# Mutating a minibinder against a metal-sulfur cluster assembly factor

Target, a metal-sulfur cluster assembly factor: MVTKPQIEEALKQCYDPELLIDVWTLGLIYDIKIIPLEHKGTDEKNNTADNLTAFANLEITMTFTFPGCPYGPMLVEDITSKLKAIPGVKDVKLNVVFEPPWKPSDELRAMLGV

Starting binder, 72 residues: SQYFRDAVGQLYYPFLILKMQLDRGLVDRRHVKRVMRRYRRQLRRLIEDPEMPPEVRRMGEELYRMMTEALQ

Structure prediction before any mutation:
């Protein structure tokens, strides 16, 4: 089954098209939910995330650096397609929220000296 | 005033990122300046809102001046 490190790795390859920094480093990802799906044709396995026959839906709660970002739909498309490319991911739902307002991640704040 | 403070603040961090990229030559100058000009237009619209609190307007005007200087 898909793991949070796999999701993080995929998100680190999705770049904000204005700032050219990945969505993970920017702190745009607020929540990651991995929703396991029922078994497909096997009764004998009830295994951990290492079972590659197990599928999951992903629900990602995220934001943009500000409301009205003109590249919002493009970024959502890029994230969705990269997450769907992870083995074992069936569907991806992105919930875009604007509360709380975006702030940079701790990593990014350190890079900026703030 | 929280809405306006948040709106101005949400432009401040992207400005800092773009300024760092411009000063360090990390990305294409043309791209950075295009994005910064668009952020500056958005900031101007916020500043011109008559309901913006005076203290937040002053913060926004300072940020606007910083963006203008960086675009020189």
């Amino acid at each position: 089954m898909v793991t949070k490190p796999q999701i993080e790795e995929a998100l680190k390859q999705c770049y904000d098209p204005e700032l050219l920094i990945d969505v993970w480093t920017l702190g745009l990802i607020y929540d990651i939910k991995i929703i396991p799906l029922e078994h497909k044709g096997t009764d004998e396995k009830n295994n951990t995330a290492d079972n590659l026959t197990a599928f999951a839906n992903l629900e990602i709660t995220m934001t943009f650096t500000f409301p009205g970002c003109p590249y919002g739909p493009m970024l959502v498309e890029d994230i969705t397609s990269k997450l769907k490319a992870i083995p074992g991911v069936k569907d991806v739902k992105l919930n875009v929220v604007f509360e709380p307002p975006w702030k940079p991640s701790d990593e990014l704040r350190a890079m900026l000296g703030v | 005033s929280q809405y306006f403070r948040d709106a101005v603040g949400q432009l401040y961090y992207p400005f800092l990122i773009l300024k760092m990229q411009l000063d360090r030559g990390l990305v294409d100058r043309r791209h950075v300046k295009r994005v910064m000009r668009r952020y500056r237009r958005q900031l101007r619209r916020l500043i011109e809102d008559p309901e913006m609190p005076p203290e937040v307007r002053r913060m926004g005007e300072e940020l606007y001046r910083m963006m203008t200087e960086a675009l020189q």

The site is built mostly from target loops, which present the acidic Glu18 and the hydrophobic Leu19, Leu20, Phe66 and Trp102. A target helix adds Leu108 and Leu112. Binder helix 1 lies across the hydrophobic surface, while helix 2 faces target Glu18 and Phe66.

All structures and outcomes here are computed, not measured, with each mutation's effect inferred from how a model rates the predicted interface. Each binder mutant is made from and compared with the reference, the best design up to that point.

## Mutant 1

What do Y13L, Y39M and Q42I do together?

Result: Predicted affinity decreases sharply. The mutations remove hydrogen bonds from binder Tyr13 to target Arg109 and from binder Tyr39 to target Glu18, and replace a glutamine lying against target Phe66. Losing polar partners may matter, but the mutant cannot be placed reliably, so its contacts are unknown.

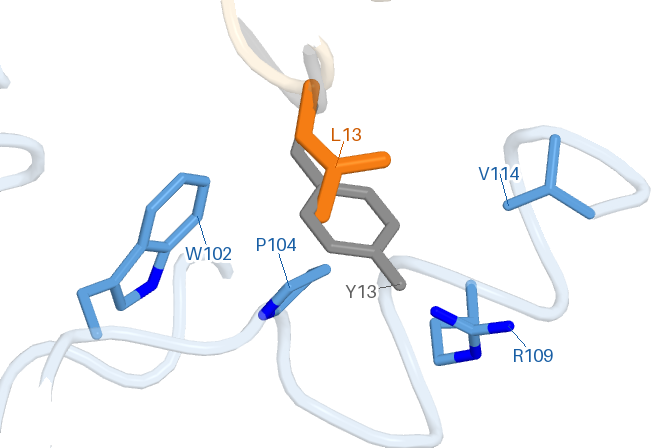
Y13L near target Trp102, Pro104 and Arg109, with the old side chain gray, the new one orange and target residues blue. Dashes in these pictures mark polar contacts in a single prediction; only those that persist from model to model count as bonds in the text.

## Mutant 2

How does I17F, in helix 1, affect binding?

Result: It is predicted to impair binding severely. Binder Ile17 sits among target Leu19, Leu108 and Leu112. Phenylalanine keeps these neighbors and also reaches target Ile21, so extra contact is no guarantee of a better fit. The rigid ring probably suits this leucine cluster less well than a smaller, branched chain.

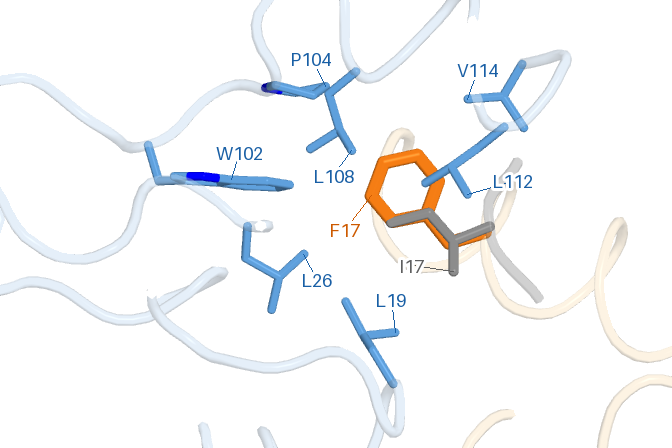
I17F with target Leu19, Leu108 and Leu112.

## Mutant 3

What follows from D6L, Q21F and V35L?

Result: The set is predicted to destabilize the complex greatly, and no dependable binding mode emerges. In the reference, binder Asp6 touches target Pro101, and binder Val35 touches target Glu18. Binder Gln21 hydrogen-bonds to the backbone of target Leu19, which phenylalanine's ring cannot do, one possible cause of the loss.

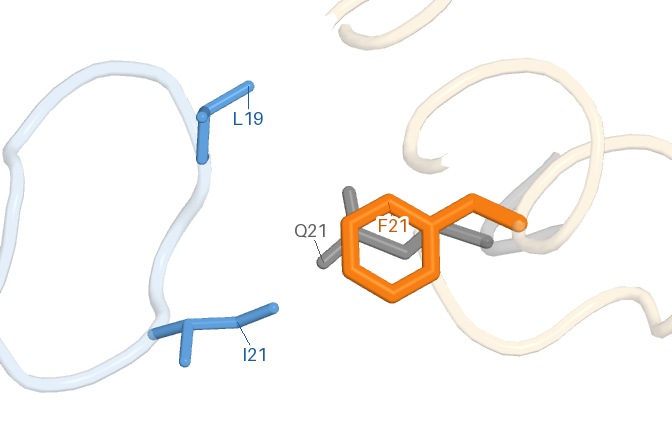
Q21F beside target Leu19 and Ile21.

## Mutant 4

How does helix 1 respond to P14K, L16P and I17K?

Result: Predicted affinity falls steeply, leaving the binder's placement uncertain. The original residues cover target Leu19, Trp102, Leu108 and Leu112. The lysines would bring charge onto this greasy surface, and a proline at binder position 16 could distort the helix.

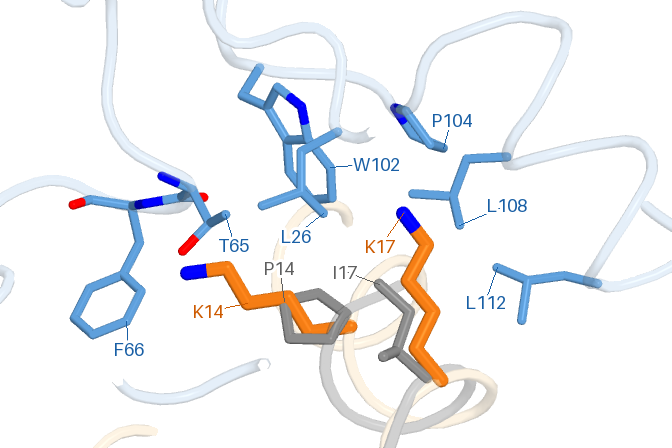
I17K and P14K, laid onto the reference's pose, near target Phe66, Trp102, Leu108 and Leu112.

## Mutant 5

What is the effect of Y13E, Q21R and R38K?

Result: They are predicted to impair binding heavily. Glutamate removes the binder's ring from target Trp102 and Pro104, while the other mutations alter the partners of target Leu19 and Glu18. Without a trustworthy model of this complex, the cause stays open.

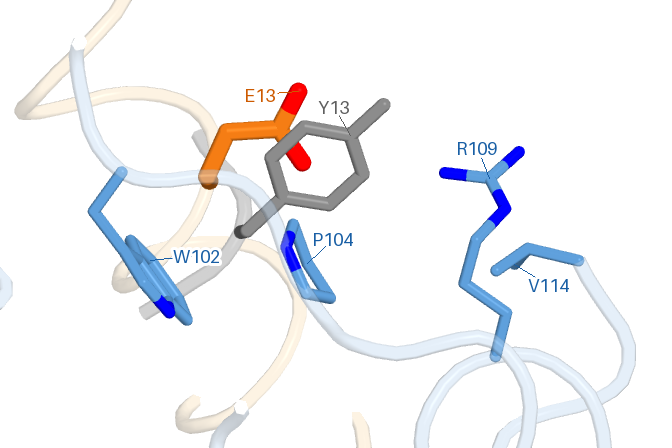
Y13E with target Trp102, Pro104 and Arg109.

## Mutant 6

What does Y39K do in helix 2?

Result: It is predicted to improve binding, and this mutant becomes the reference. Binder Tyr39 hydrogen-bonds to target Glu18 and leans on target Phe66. Lysine gives up that packing and forms a salt bridge with the glutamate, alongside binder Arg38. The charge pairing apparently outweighs the lost ring.

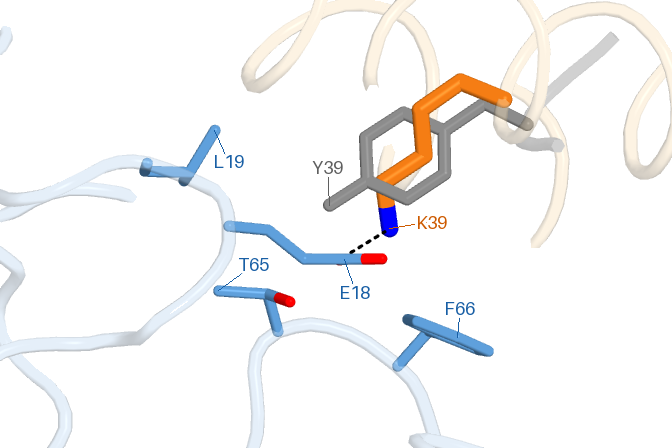
Y39K near target Glu18 and Phe66.

## Mutant 7

How do Q10F, V27L and K39R fare?

Result: Predicted affinity decreases greatly. Binder Phe10 turns glancing contacts with target Phe66, Pro67 and Pro101 into packing, and Leu27, in the binder's loop, does likewise at target Leu20. Binder Arg39 keeps the salt bridge. Binder Asp6 now nears the like-charged target Glu99, but otherwise the contacts do not explain the loss.

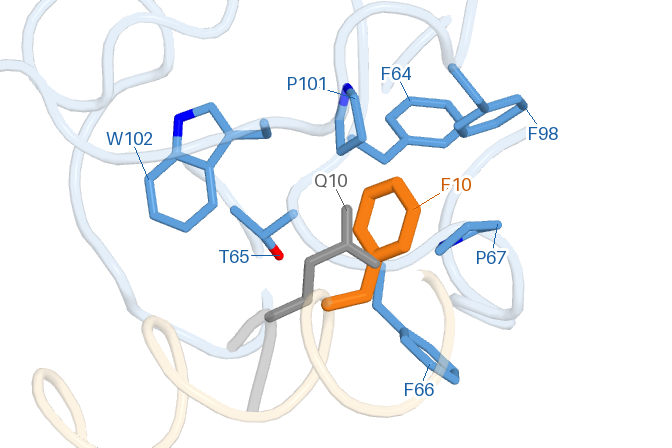
Q10F with target Phe66, Pro67 and Pro101.

## Mutant 8

What happens with D6W, Q10Y and H31I?

Result: They are predicted to destabilize the complex severely. Binder Tyr10 meets target Phe66, but the tryptophan finds no lasting partner. Replacing binder His31 removes a hydrogen bond to the backbone of target Glu18 and most of the packing against target Leu20. Contacts also change along helix 1, suggesting that the binder sits differently.

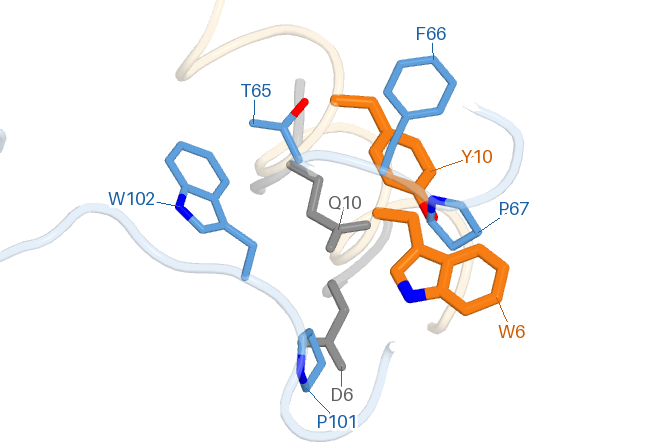
Q10Y and D6W near target Phe66, Pro67 and Pro101.

## Mutant 9

Where do D6N, Q21M and H31K lead?

Result: There is a large decrease in predicted affinity. Binder Met21 and Lys31 both touch target Leu20, and the asparagine only grazes target Pro101. The hydrogen bonds to the backbone of target Glu18 and Leu19 are gone, and packing seems a poor substitute for these directional bonds.

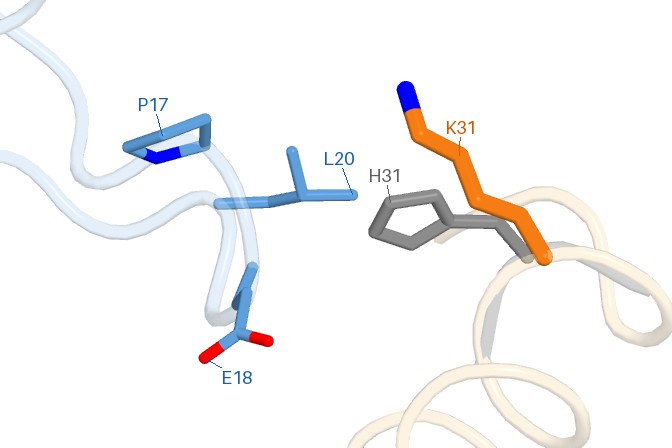
H31K beside target Pro17, Glu18 and Leu20.

## Mutant 10

What about D6L, H31Q and Q42A?

Result: This combination is predicted to impair binding greatly. Binder Leu6 and Ala42 lose hold of target Pro101 and Phe66, respectively. Binder Gln31 still touches target Leu20 but, although polar, does not reproduce histidine's bond to the backbone of target Glu18. Any of these losses could contribute.

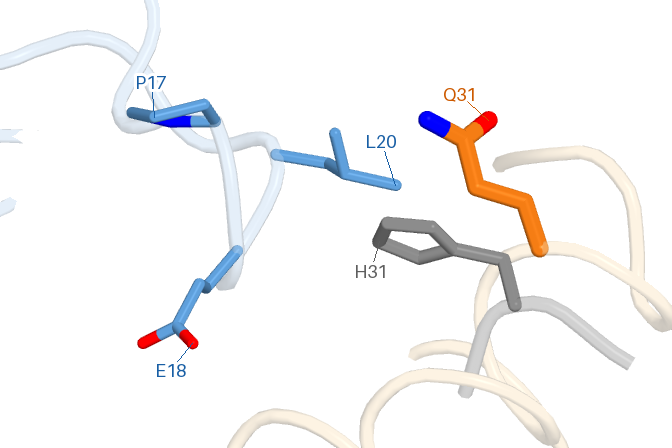
H31Q with target Pro17, Glu18 and Leu20.

## Mutant 11

How do P14L, M20G and R38K change the complex?

Result: They are predicted to stabilize it, and all three pass into the reference. Where binder Pro14 touches only target Trp102, leucine also reaches target Leu19 and Thr65, and probably makes a more regular helix. Binder Lys38 keeps the salt bridge to target Glu18 and adds a hydrogen bond to target Tyr71. These gains may offset glycine's faint contact with target Leu112 and the loss of binder Tyr13's bond to target Arg109.

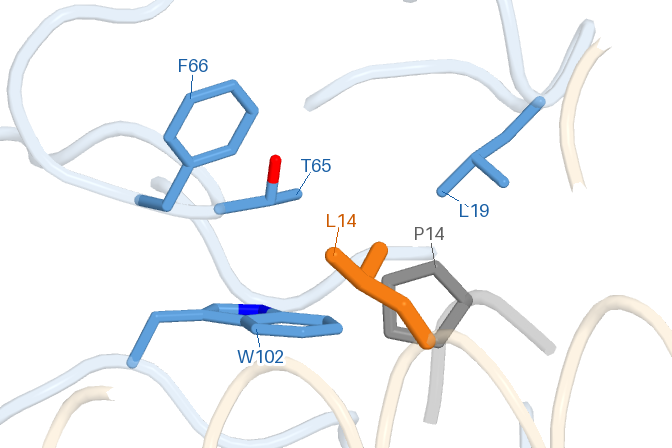
P14L among target Leu19, Thr65 and Trp102.

## Mutant 12

What comes of L11F, L14I and Q42A?

Result: Predicted affinity is about the same, so the reference stays. Neither side chain at binder position 11 engages the target steadily. Binder Ile14 keeps target Thr65 and Trp102 while losing target Leu19, and the alanine gives up target Phe66. Those lost contacts appear dispensable in this setting.

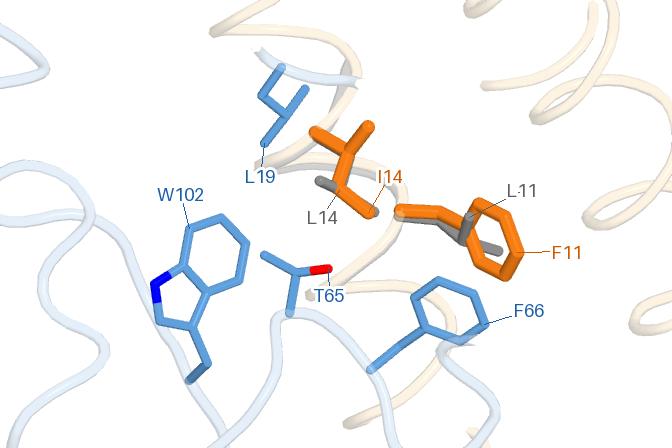
L14I and L11F near target Leu19, Thr65, Phe66 and Trp102.

## Mutant 13

What do I17L, Q21L and R24V do to helix 1's interface?

Result: They are predicted to impair binding sharply. Binder Leu17 retains isoleucine's neighbors and adds target Pro104. However, binder Gln21 and Arg24 hydrogen-bond to the backbone of target Leu19 and Leu112, respectively, and their nonpolar replacements cannot. The lost bonds, the altered shape at position 17, or both may be responsible.

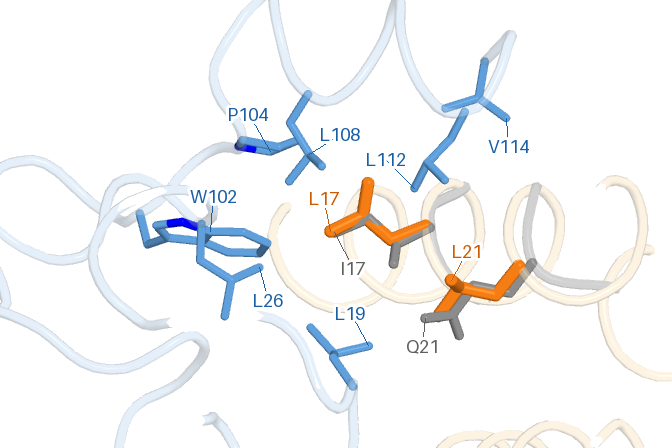
I17L and Q21L with target Leu19, Trp102, Pro104 and Leu112.

## Mutant 14

How does the binder fare with D6E, L16E and K39E?

Result: Predicted affinity decreases. Binder Glu16 gains a salt bridge to target Arg109, and binder position 6 remains an acid near target Glu99. At binder position 39, the salt bridge to target Glu18 becomes a pairing of like charges, which plausibly costs more than the new bridge returns.

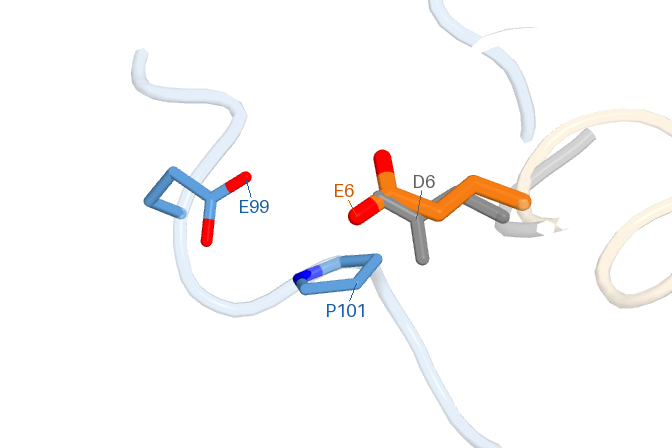
D6E beside target Glu99 and Pro101.

## Mutant 15

What does D6N do alone?

Result: Predicted binding is essentially unchanged, and the reference keeps Asp6. Asparagine still rests on target Pro101 and removes the negative charge near target Glu99, so that repulsion seems minor. This also points to Q21M or H31K as the likelier problem in mutant 9, although the background differs.

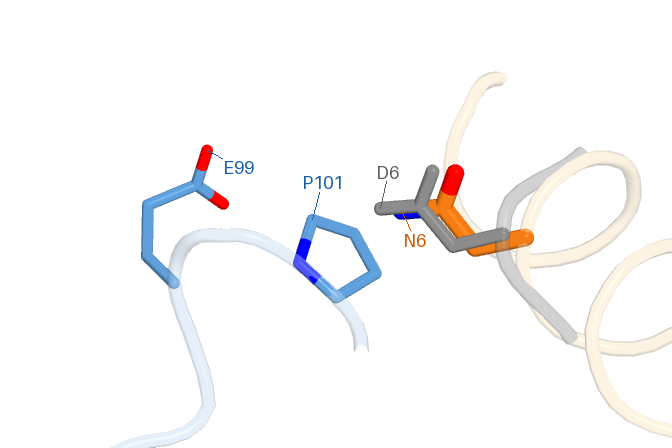
D6N beside target Glu99 and Pro101.

## Mutant 16

What is the outcome of A7L, G20M and K38R?

Result: Predicted affinity increases, making this mutant the reference. Binder Leu7 reaches target Phe66 and Pro67, where alanine has no steady contact, and binder Leu11 joins it on the phenylalanine. The binder's restored Met20 covers target Met111 and Leu112, while its restored Arg38 keeps the salt bridge without the bond to target Tyr71. Broader hydrophobic coverage is a likely reason, though no single mutation can be credited.

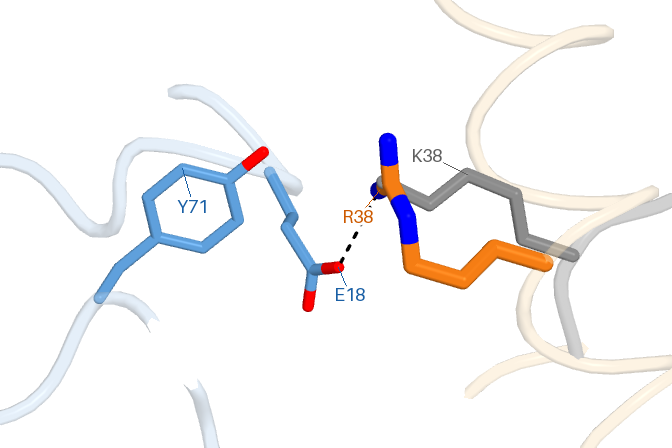
K38R with target Glu18 and Tyr71.

## Mutant 17

How do L11F, Y13V and L46V compare with the reference?

Result: They are predicted to destabilize the complex. Binder Phe11 stays on target Phe66, but the shorter Val46 in helix 2 loses a faint contact there. Binder Val13 keeps target Trp102 and Pro104 but misses target Lys103. Binder Leu7 and Ile17 also shed contacts, so thinner packing may explain the decline.

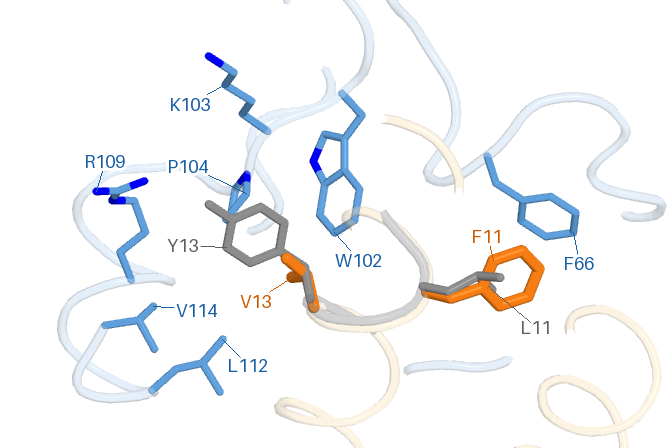
Y13V and L11F near target Phe66, Trp102, Lys103 and Pro104.

## Mutant 18

What effect do Y13F, R38L and Q42I have?

Result: Predicted affinity holds about level, and the mutations are not kept. Binder Phe13 preserves the ring's packing on target Trp102, Lys103 and Pro104, and binder Ile42 stays against target Phe66. Binder Leu38 forfeits a salt bridge to target Glu18, perhaps tolerably because binder Lys39 still supplies one.

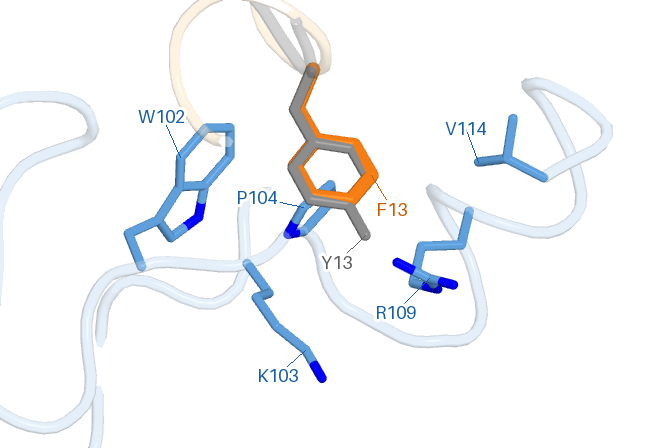
Y13F with target Trp102, Lys103, Pro104 and Arg109.

## What does this target want from a binder?

The best design overall is mutant 16: SQYFRDLVGQLYYLFLILKMQLDRGLVDRRHVKRVMRRKRRQLRRLIEDPEMPPEVRRMGEELYRMMTEALQ

It differs from the start by A7L, P14L and Y39K, and is predicted to bind far better, with a confidently modelled interface.

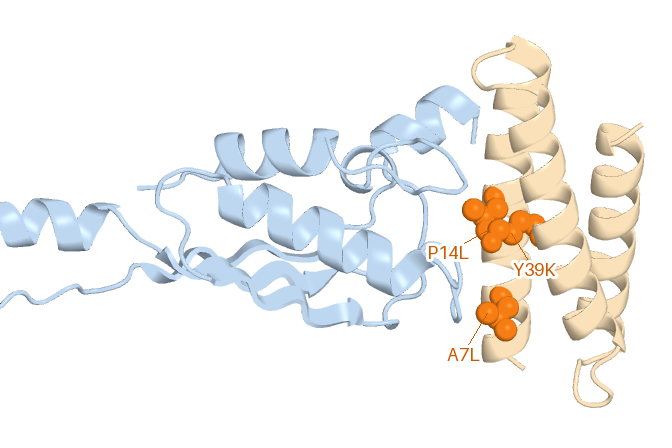
The final complex, with the target pale blue, the binder pale orange and the side chains changed by A7L, P14L and Y39K as orange spheres.

The predictions favor a largely aliphatic face on binder helix 1: Leu7 against target Phe66 and Pro67, Leu14 against target Leu19 and Trp102, Ile17 in the target's leucine cluster, and Met20 against target Met111 and Leu112. An aromatic ring seems to suit binder position 13, with or without a hydroxyl. Of these positions, only 17 is tested alone.

They also favor polar partners for the target loop carrying Glu18 and Leu19. Lysine at binder position 39 has the clearest support. Binder Gln21 and His31 hydrogen-bond to that loop's backbone, and every mutant replacing either has much lower predicted affinity, though always with other mutations present. Binder positions 6, 38 and 42 appear more tolerant.

The predictions argue against phenylalanine at binder position 17 and, less directly, against an acid facing target Glu18, charges on the central hydrophobic patch, and trading backbone hydrogen bonds for extra packing.